# Side chain by side chain: a minibinder for a bacterial HIT domain-containing protein

Our target was a bacterial HIT domain-containing protein: MSEDFYCDEVFSGKTPVNKVIETDHVLAYYHTKPFYPIHIVAVPKRHISSLLTLQESDNETLLELLGVIKQVAAMVTEKYGACRVSTNLGDYQDSKHLHWHIYFGEPLR

Our starting minibinder was: SAVIKRELQELIEAFKNADPNMVQNFRRIQMDLKVARKKLIAEGGGKSPLLKEIDALAEKVQASIEKYYKENPEKPKFHM

Here is the predicted structure of the unmutated complex.
């Protein structure tokens, strides 16, 4: 598993994605290997390792990211009735690039 | 209902145009069909021809999901 799937595969164009929202600094798209029936990820386009490594210089990107998360979560909640929003830290991160899961339904595995 | 019929038509088109290598699209269509089915039943449409059409598309979508995983085995993920 690459340390930065998003920079290496998604933003490079190697792995095509179904985009939900794209802003100047943020992309939200349907997870390519979904673990939930509705599974969207929201990611900054610039490498930020995790929630724990945010610095003041990231504040504009963070606000933009939260705006995208809110918009996606509102869409999922309106359409399906609920959602969960999470970001993993440390050994729970599959990729060392900050990403947020916005998802609905029972786990697929 | 006109709303449900329009939603079904959009899902038929989405399935027709779906890339078979992007399983996430089949998963979304499947969930949207479940929502449409629930709406139709709630309107008293349990005997509507739309219900049969929804179920027919759902069967095709499920078959596409099964085909994808047969051709693309995934390793289990233990963390999110």
């Amino acid at each position: 598993m690459s340390e930065d799937f998003y920079c290496d595969e998604v933003f490079s164009g190697k792995t095509p994605v179904n985009k939900v929202i794209e802003t100047d600094h943020v992309l939200a798209y349907y997870h390519t290997k979904p673990f939930y029936p509705i599974h969207i990820v929201a990611v900054p386009k610039r490498h930020i390792s995790s929630l724990l490594t945010l610095q003041e210089s990231d504040n504009e990107t963070l606000l933009e990211l939260l705006g995208v998360i809110k918009q996606v979560a509102a869409m999922v909640t309106e359409k399906y009735g609920a959602c969960r929003v999470s970001t993993n830290l440390g050994d729970y991160q599959d990729s060392k690039h900050l990403h947020w899961h916005i998802y609905f339904g029972e786990p697929l595995r | 209902s006109a709303v449900i019929k329009r939603e079904l038509q959009e899902l038929i088109e989405a399935f027709k145009n779906a890339d078979p290598n992007m399983v996430q699209n089949f998963r979304r269509i499947q969930m949207d069909l479940k929502v449409a089915r629930k709406k139709l039943i709630a309107e008293g449409g349990g005997k509507s021809p739309l219900l049969k059409e929804i179920d027919a598309l759902a069967e095709k979508v499920q078959a596409s999901i099964e085909k994808y995983y047969k051709e693309n085995p995934e390793k289990p993920k233990f963390h999110m």

Every structure and outcome here came from a model's prediction, and none from an experiment.

## 1. R28V

We began with R28V, and this variant was predicted to bind more strongly than the starting design. On the binder's second helix, R28 had rested against the target's Y30 and I38, with its positive charge near the target's K79. Valine kept the Y30 contact and removed the charge, so the gain probably came from easing that repulsion. This variant became the current lead.

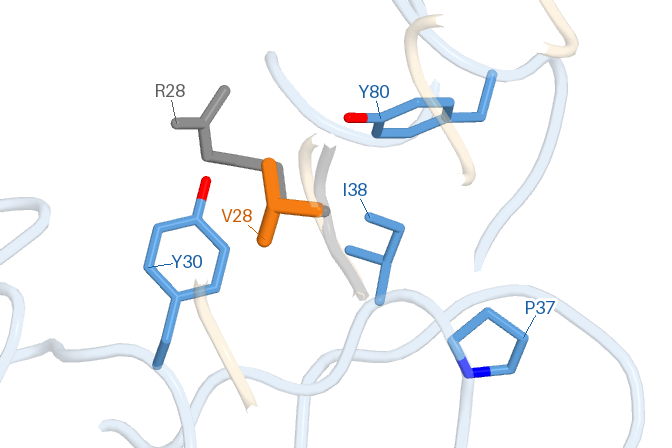
R28V beside target Y30, P37, I38 and Y80, with the old side chain in gray, the new one in orange and target residues in blue. Here and below, any dashes link polar atoms that lie close in one sampled model; the text goes by what most predictions agree on, which may be fewer bonds.

## 2. Q24I and K77I

With Q24I and K77I, the binder ranked far below the current lead in predicted binding. Its Q24 had nestled against target Y30, T32 and P34, while K77, in its tail, had only grazed target F35 and R109. The variant could not be placed reliably, so we could blame neither swap alone. Both were dropped.

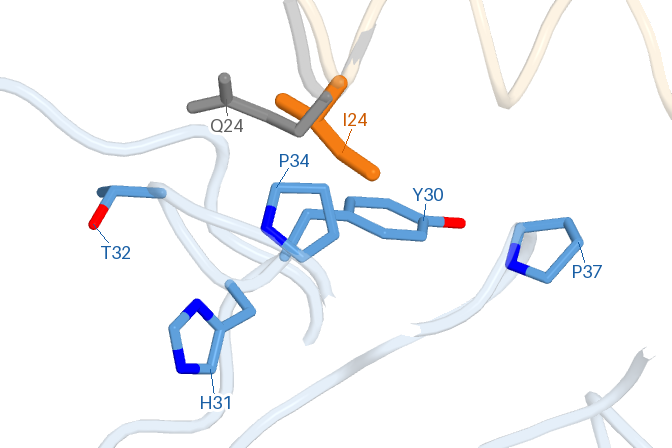
Q24I with target Y30, H31, T32, P34 and P37.

## 3. N25E and M31E

What N25E and M31E did to predicted binding was weaken it. Binder position 25 lost its hydrogen bond to target N18. At binder position 31, glutamate still met target P37, I38 and Y80, but no longer reached F104 as methionine had. The binder's H79 also left target D94. A charge in that largely nonpolar patch was plausibly costly, though the lost bond may have mattered too. The lead stood.

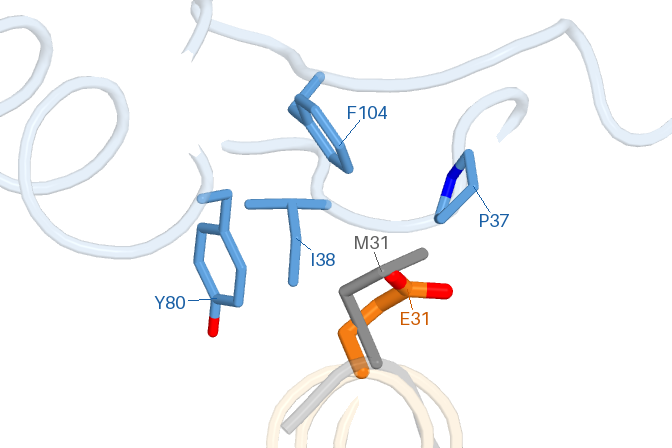
M31E among target P37, I38, Y80 and F104.

## 4. N25Q and D32W

Next came N25Q and D32W, a variant predicted to bind far more weakly than the current lead. The binder's D32 had formed a salt bridge with target K79 and a hydrogen bond with target Y80, and its N25 had bonded to target N18. No dependable pose emerged. Tryptophan could not have supplied the salt bridge, which offered one possible reason. Neither swap stayed.

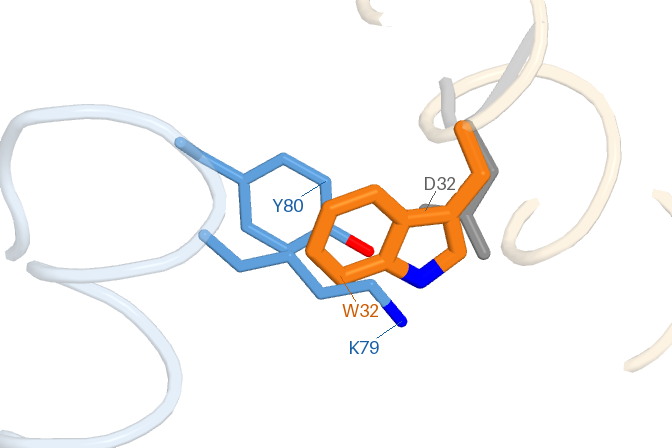
D32W near target K79 and Y80, with the variant laid onto the earlier design's pose.

## 5. V23W and Q24I

With V23W and Q24I, predicted binding fell far below that of the current lead. Both original binder residues had leaned on target P34, and Q24 on Y30 and T32 as well. The model found no convincing placement. Added bulk or the loss of the glutamine could have been responsible, and both swaps were discarded.

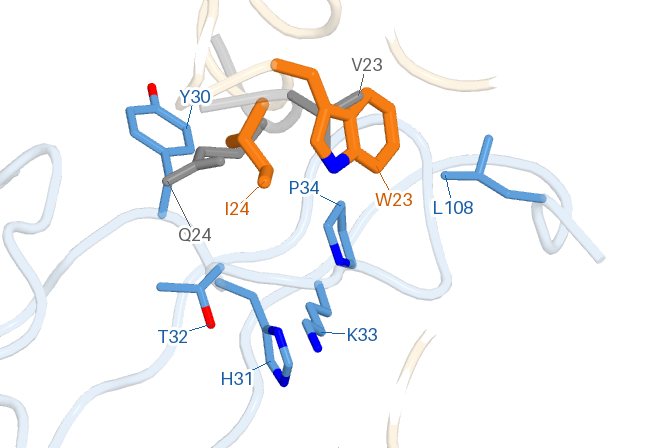
Q24I and V23W with target Y30, T32, P34 and L108.

## 6. N25F and E74R

The effect of N25F and E74R was to weaken predicted binding sharply. Phenylalanine lay against target N18 but gave up asparagine's hydrogen bond. In the binder's tail, E74 had merely brushed target K33, whereas arginine lay along target R109 and hydrogen-bonded to its backbone. These contacts did not explain so large a fall. We kept the current lead.

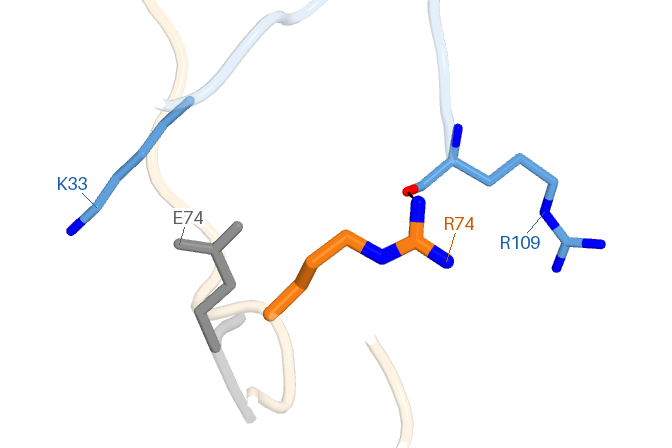
E74R with target K33 and R109.

## 7. M22N and Q24Y

We evaluated M22N and Q24Y, and this binder was expected to bind far more weakly than the current lead. Its M22, in the loop before the second helix, had touched target V17 and N18. Asparagine offered less nonpolar surface, and tyrosine may have fitted poorly against target Y30, T32 and P34. Without a trustworthy pose, both ideas remained guesses, and the lead held.

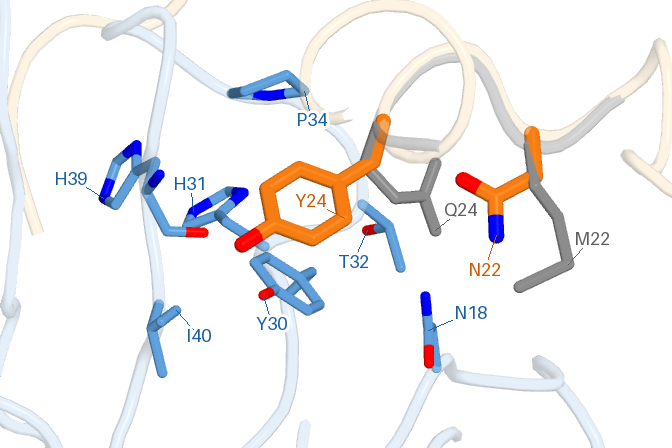
Q24Y and M22N near target N18, Y30, T32 and P34, with the variant laid onto the earlier design's pose.

## 8. Q24H and V28M

With Q24H and V28M, the binder landed far below the current lead in computed binding. The replaced residues sat one helical turn apart, both against target Y30. Either swap might have disturbed the fit around that ring, but the variant's position was too uncertain to tell. Neither was carried forward.

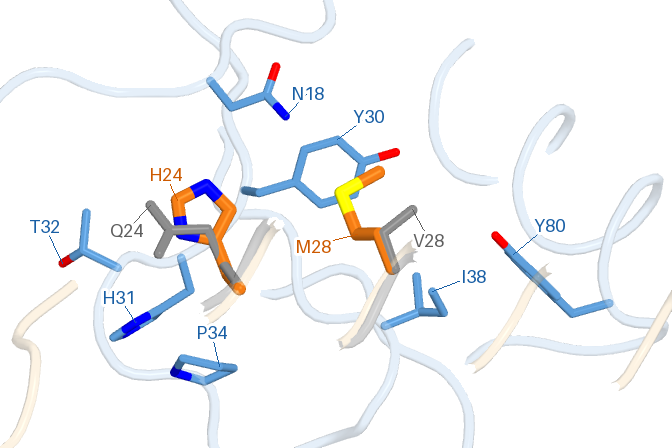
Q24H and V28M near target Y30, T32, P34 and I38, with the variant laid onto the earlier design's pose.

## 9. V28M

What V28M did on its own was greatly weaken predicted binding. Valine had sat against target Y30, and with methionine there was no reliable pose. Both side chains were nonpolar, so we could infer that valine's compact, branched shape mattered. Length alone was an incomplete explanation, since the original arginine had been accommodated. Valine stayed.

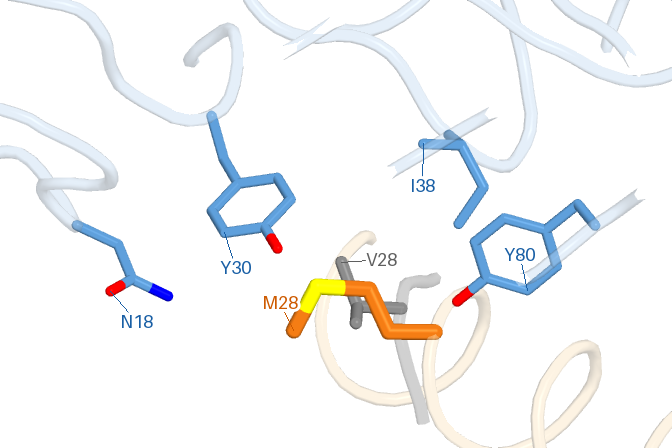
V28M with target N18, Y30, I38 and Y80.

## 10. M80Q

Then we had M80Q, predicted to bind about as strongly as the current lead. The binder's terminal methionine had only skimmed target N88 and Y92. Glutamine made similarly faint contacts with target Y6, H31, F35, D94, S95 and H99, while binder H79 came away from target D94. Trading one loose arrangement for another apparently mattered little, and the lead kept its methionine.

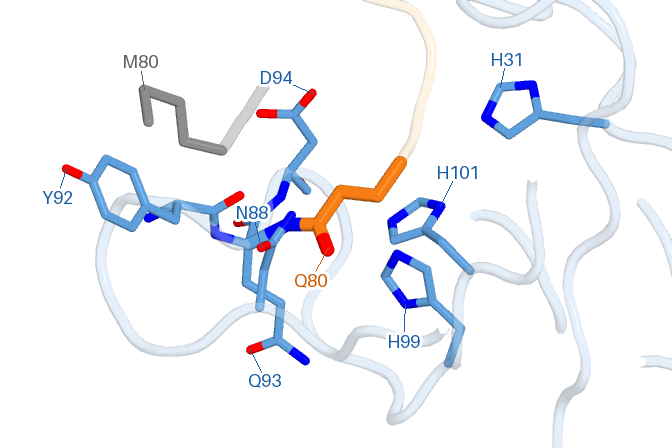
M80Q near target H31, N88, Y92, D94 and H99, with the old binder laid onto the new pose.

## 11. Q24Y and M80L

With Q24Y and M80L, the binder was predicted to rank far below the current lead. It had no well-defined pose. Binder position 80 had just tolerated a change, so suspicion fell on losing Q24's fit against target Y30, T32 and P34, although this pair could not establish that. Both swaps were set aside.

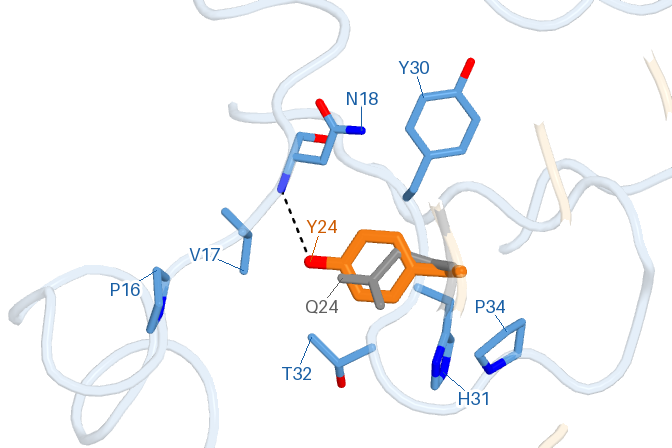
Q24Y with target N18, Y30, T32 and P34.

## 12. V28H and P76E

What V28H and P76E did to modelled binding was weaken it severely. The binder's P76 had made no lasting contact with the target, whereas its V28 had met target Y30. Histidine may have suited that site poorly, as methionine had, but we had neither a dependable structure nor a separate test of the proline swap. The lead was unchanged.

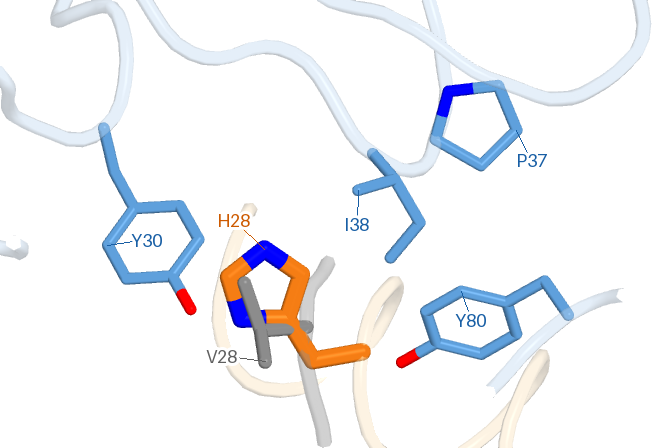
V28H with target Y30, P37, I38 and Y80.

## 13. Q24N

We evaluated Q24N alone, and this binder was predicted to bind far more weakly than the current lead. Notice how small the change was: asparagine kept the amide and shortened the side chain by one carbon. Even so, the model could no longer settle on a placement. That suggested glutamine's reach toward target Y30, T32 and P34 mattered, beyond simply being polar. Q24 stayed.

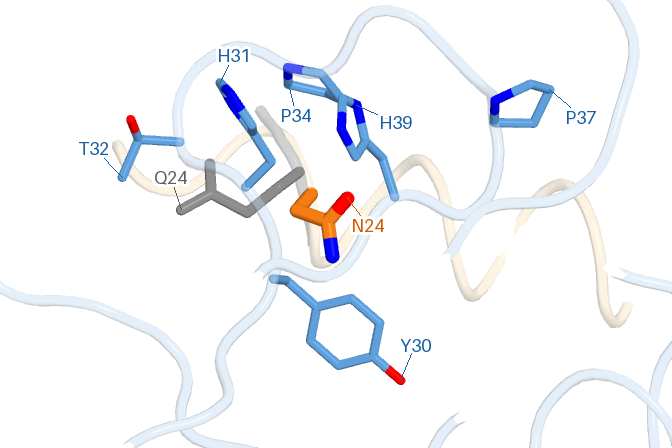
Q24N with target Y30, H31, T32 and P34.

## 14. R27Y and F78E

With R27Y and F78E, the binder ranked above the current lead in predicted binding. Its R27 had rested on target L108; tyrosine kept that contact and added target P34 and P37, whose proline rings made natural partners for an aromatic face. In the binder's tail, F78 had hardly reached target R109, whereas glutamate formed a salt bridge with target K33. Binder V28 also picked up target I38. Either swap could have supplied the gain, and both went into the new lead alongside R28V.

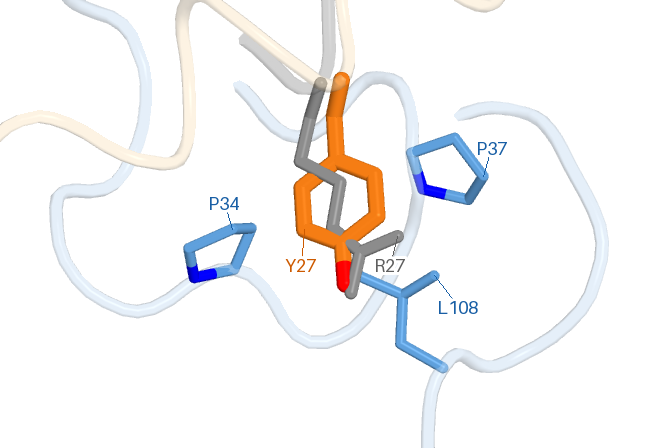
R27Y with target P34, P37 and L108.

## 15. V28W and D32Y

Together, V28W and D32Y greatly weakened predicted binding. Tryptophan replaced the compact valine against target Y30 and I38, and tyrosine replaced the aspartate that had bonded to target K79 and Y80. Crowding and the missing negative charge were both plausible causes, though no credible pose was available to check. The current lead remained.

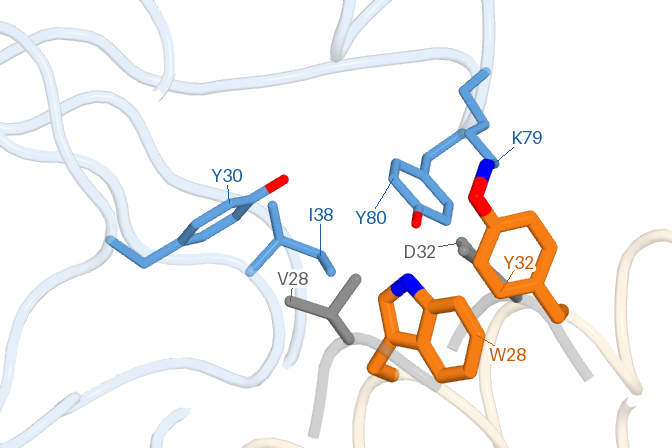
V28W and D32Y with target Y30, I38, K79 and Y80.

## 16. N25Q and P76D

The variant with N25Q and P76D was predicted to bind more weakly than the current lead. Glutamine lost the hydrogen bond to target N18 and scarcely reached it, while aspartate made a salt bridge with target R109 where proline had had no regular partner.

The pose also shifted. Binder M22 exchanged target N18 for P16, and binder D32 settled against target Y80. Meanwhile, binder M80 left target F35 and H101, and binder K75 approached the like charge of target K33. The new salt bridge apparently did not make up for the losses, and neither swap was kept.

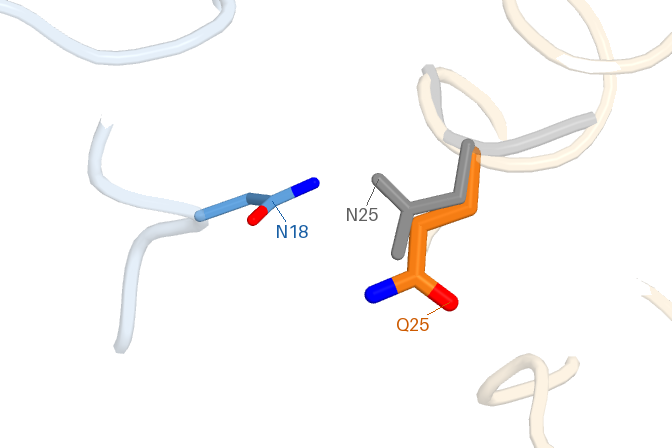
N25Q beside target N18.

## 17. Y27R and P76A

With Y27R and P76A, expected binding dropped far below that of the current lead. Restoring arginine preserved the contact with target L108 but gave up P34 and P37. Alanine gained a backbone hydrogen bond to target R109, while binder M80 lost target H101. The result fitted a useful role for the tyrosine, although removing proline might also have loosened the tail. The lead retained Y27 and P76.

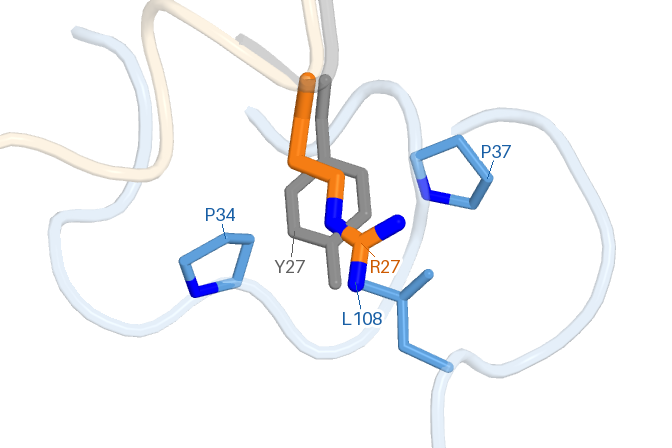
Y27R with target P34, P37 and L108.

## 18. N25L and E78S

What N25L and E78S did to predicted binding was strengthen it. Leucine lay against target N18 in place of asparagine's hydrogen bond, and binder Q24 now bonded to N18 instead. Binder M22 moved from target V17 and N18 to P16, and binder M80 gained target Y103.

Serine gave up the salt bridge to target K33 and found no stable partner, so that bridge seemed dispensable here. The rearrangement around target N18 may have supplied the benefit, but the swaps were not tested apart. Both were kept.

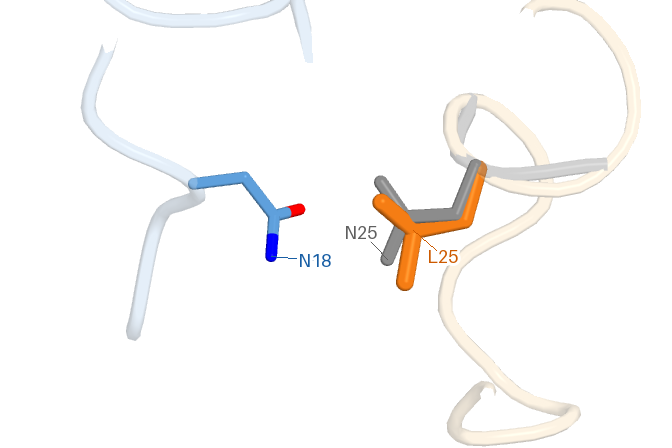
N25L beside target N18.

## The overall best design and what the predictions favored

That variant was the best overall, and was predicted to bind far more strongly than the start. It carried N25L, R27Y, R28V and F78S, and its modelled interface was well defined.

Its sequence was: SAVIKRELQELIEAFKNADPNMVQLFYVIQMDLKVARKKLIAEGGGKSPLLKEIDALAEKVQASIEKYYKENPEKPKSHM

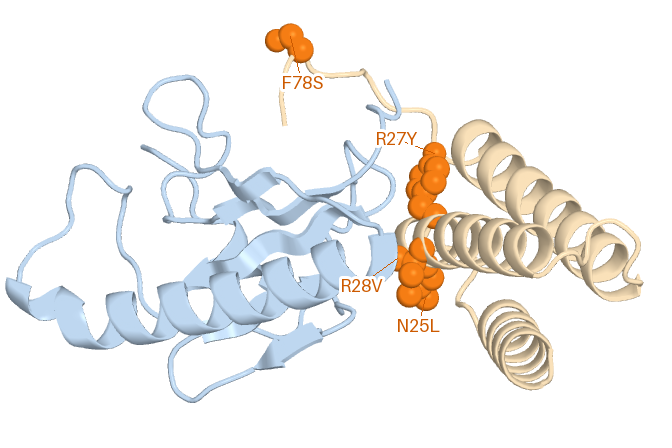
The whole final complex, with the target in pale blue, the binder in pale orange and the side chains that differ from the start as orange spheres.

So what did this target want? The predictions favored an interface carried by the binder's second helix. The clearest preferences were glutamine at 24, reaching target N18 and Y30, and a compact, uncharged valine at 28, against target Y30 and I38. Paired swaps pointed less directly to leucine at 25 beside target N18, tyrosine at 27 across target P34, P37 and L108, methionine at 31 in the nonpolar patch around target I38 and F104, and aspartate at 32 facing target K79 and Y80.

Around that core, the binder's nonpolar M22, V23 and V35 covered target P16, P34 and Y80, respectively. Its tail placed K77 against target F35 and D94, H79 against target Y92, and M80 among target rings including F35, Y36 and Y103. Tail contacts varied between designs, and a new bond there did not guarantee better predicted binding.

The predictions argued against replacing the binder's Q24, even with asparagine, and against arginine or methionine at 28. With less certainty, because those swaps came in pairs, they also favored avoiding rings at 28, a charge at 31 and bulky aromatics in place of D32.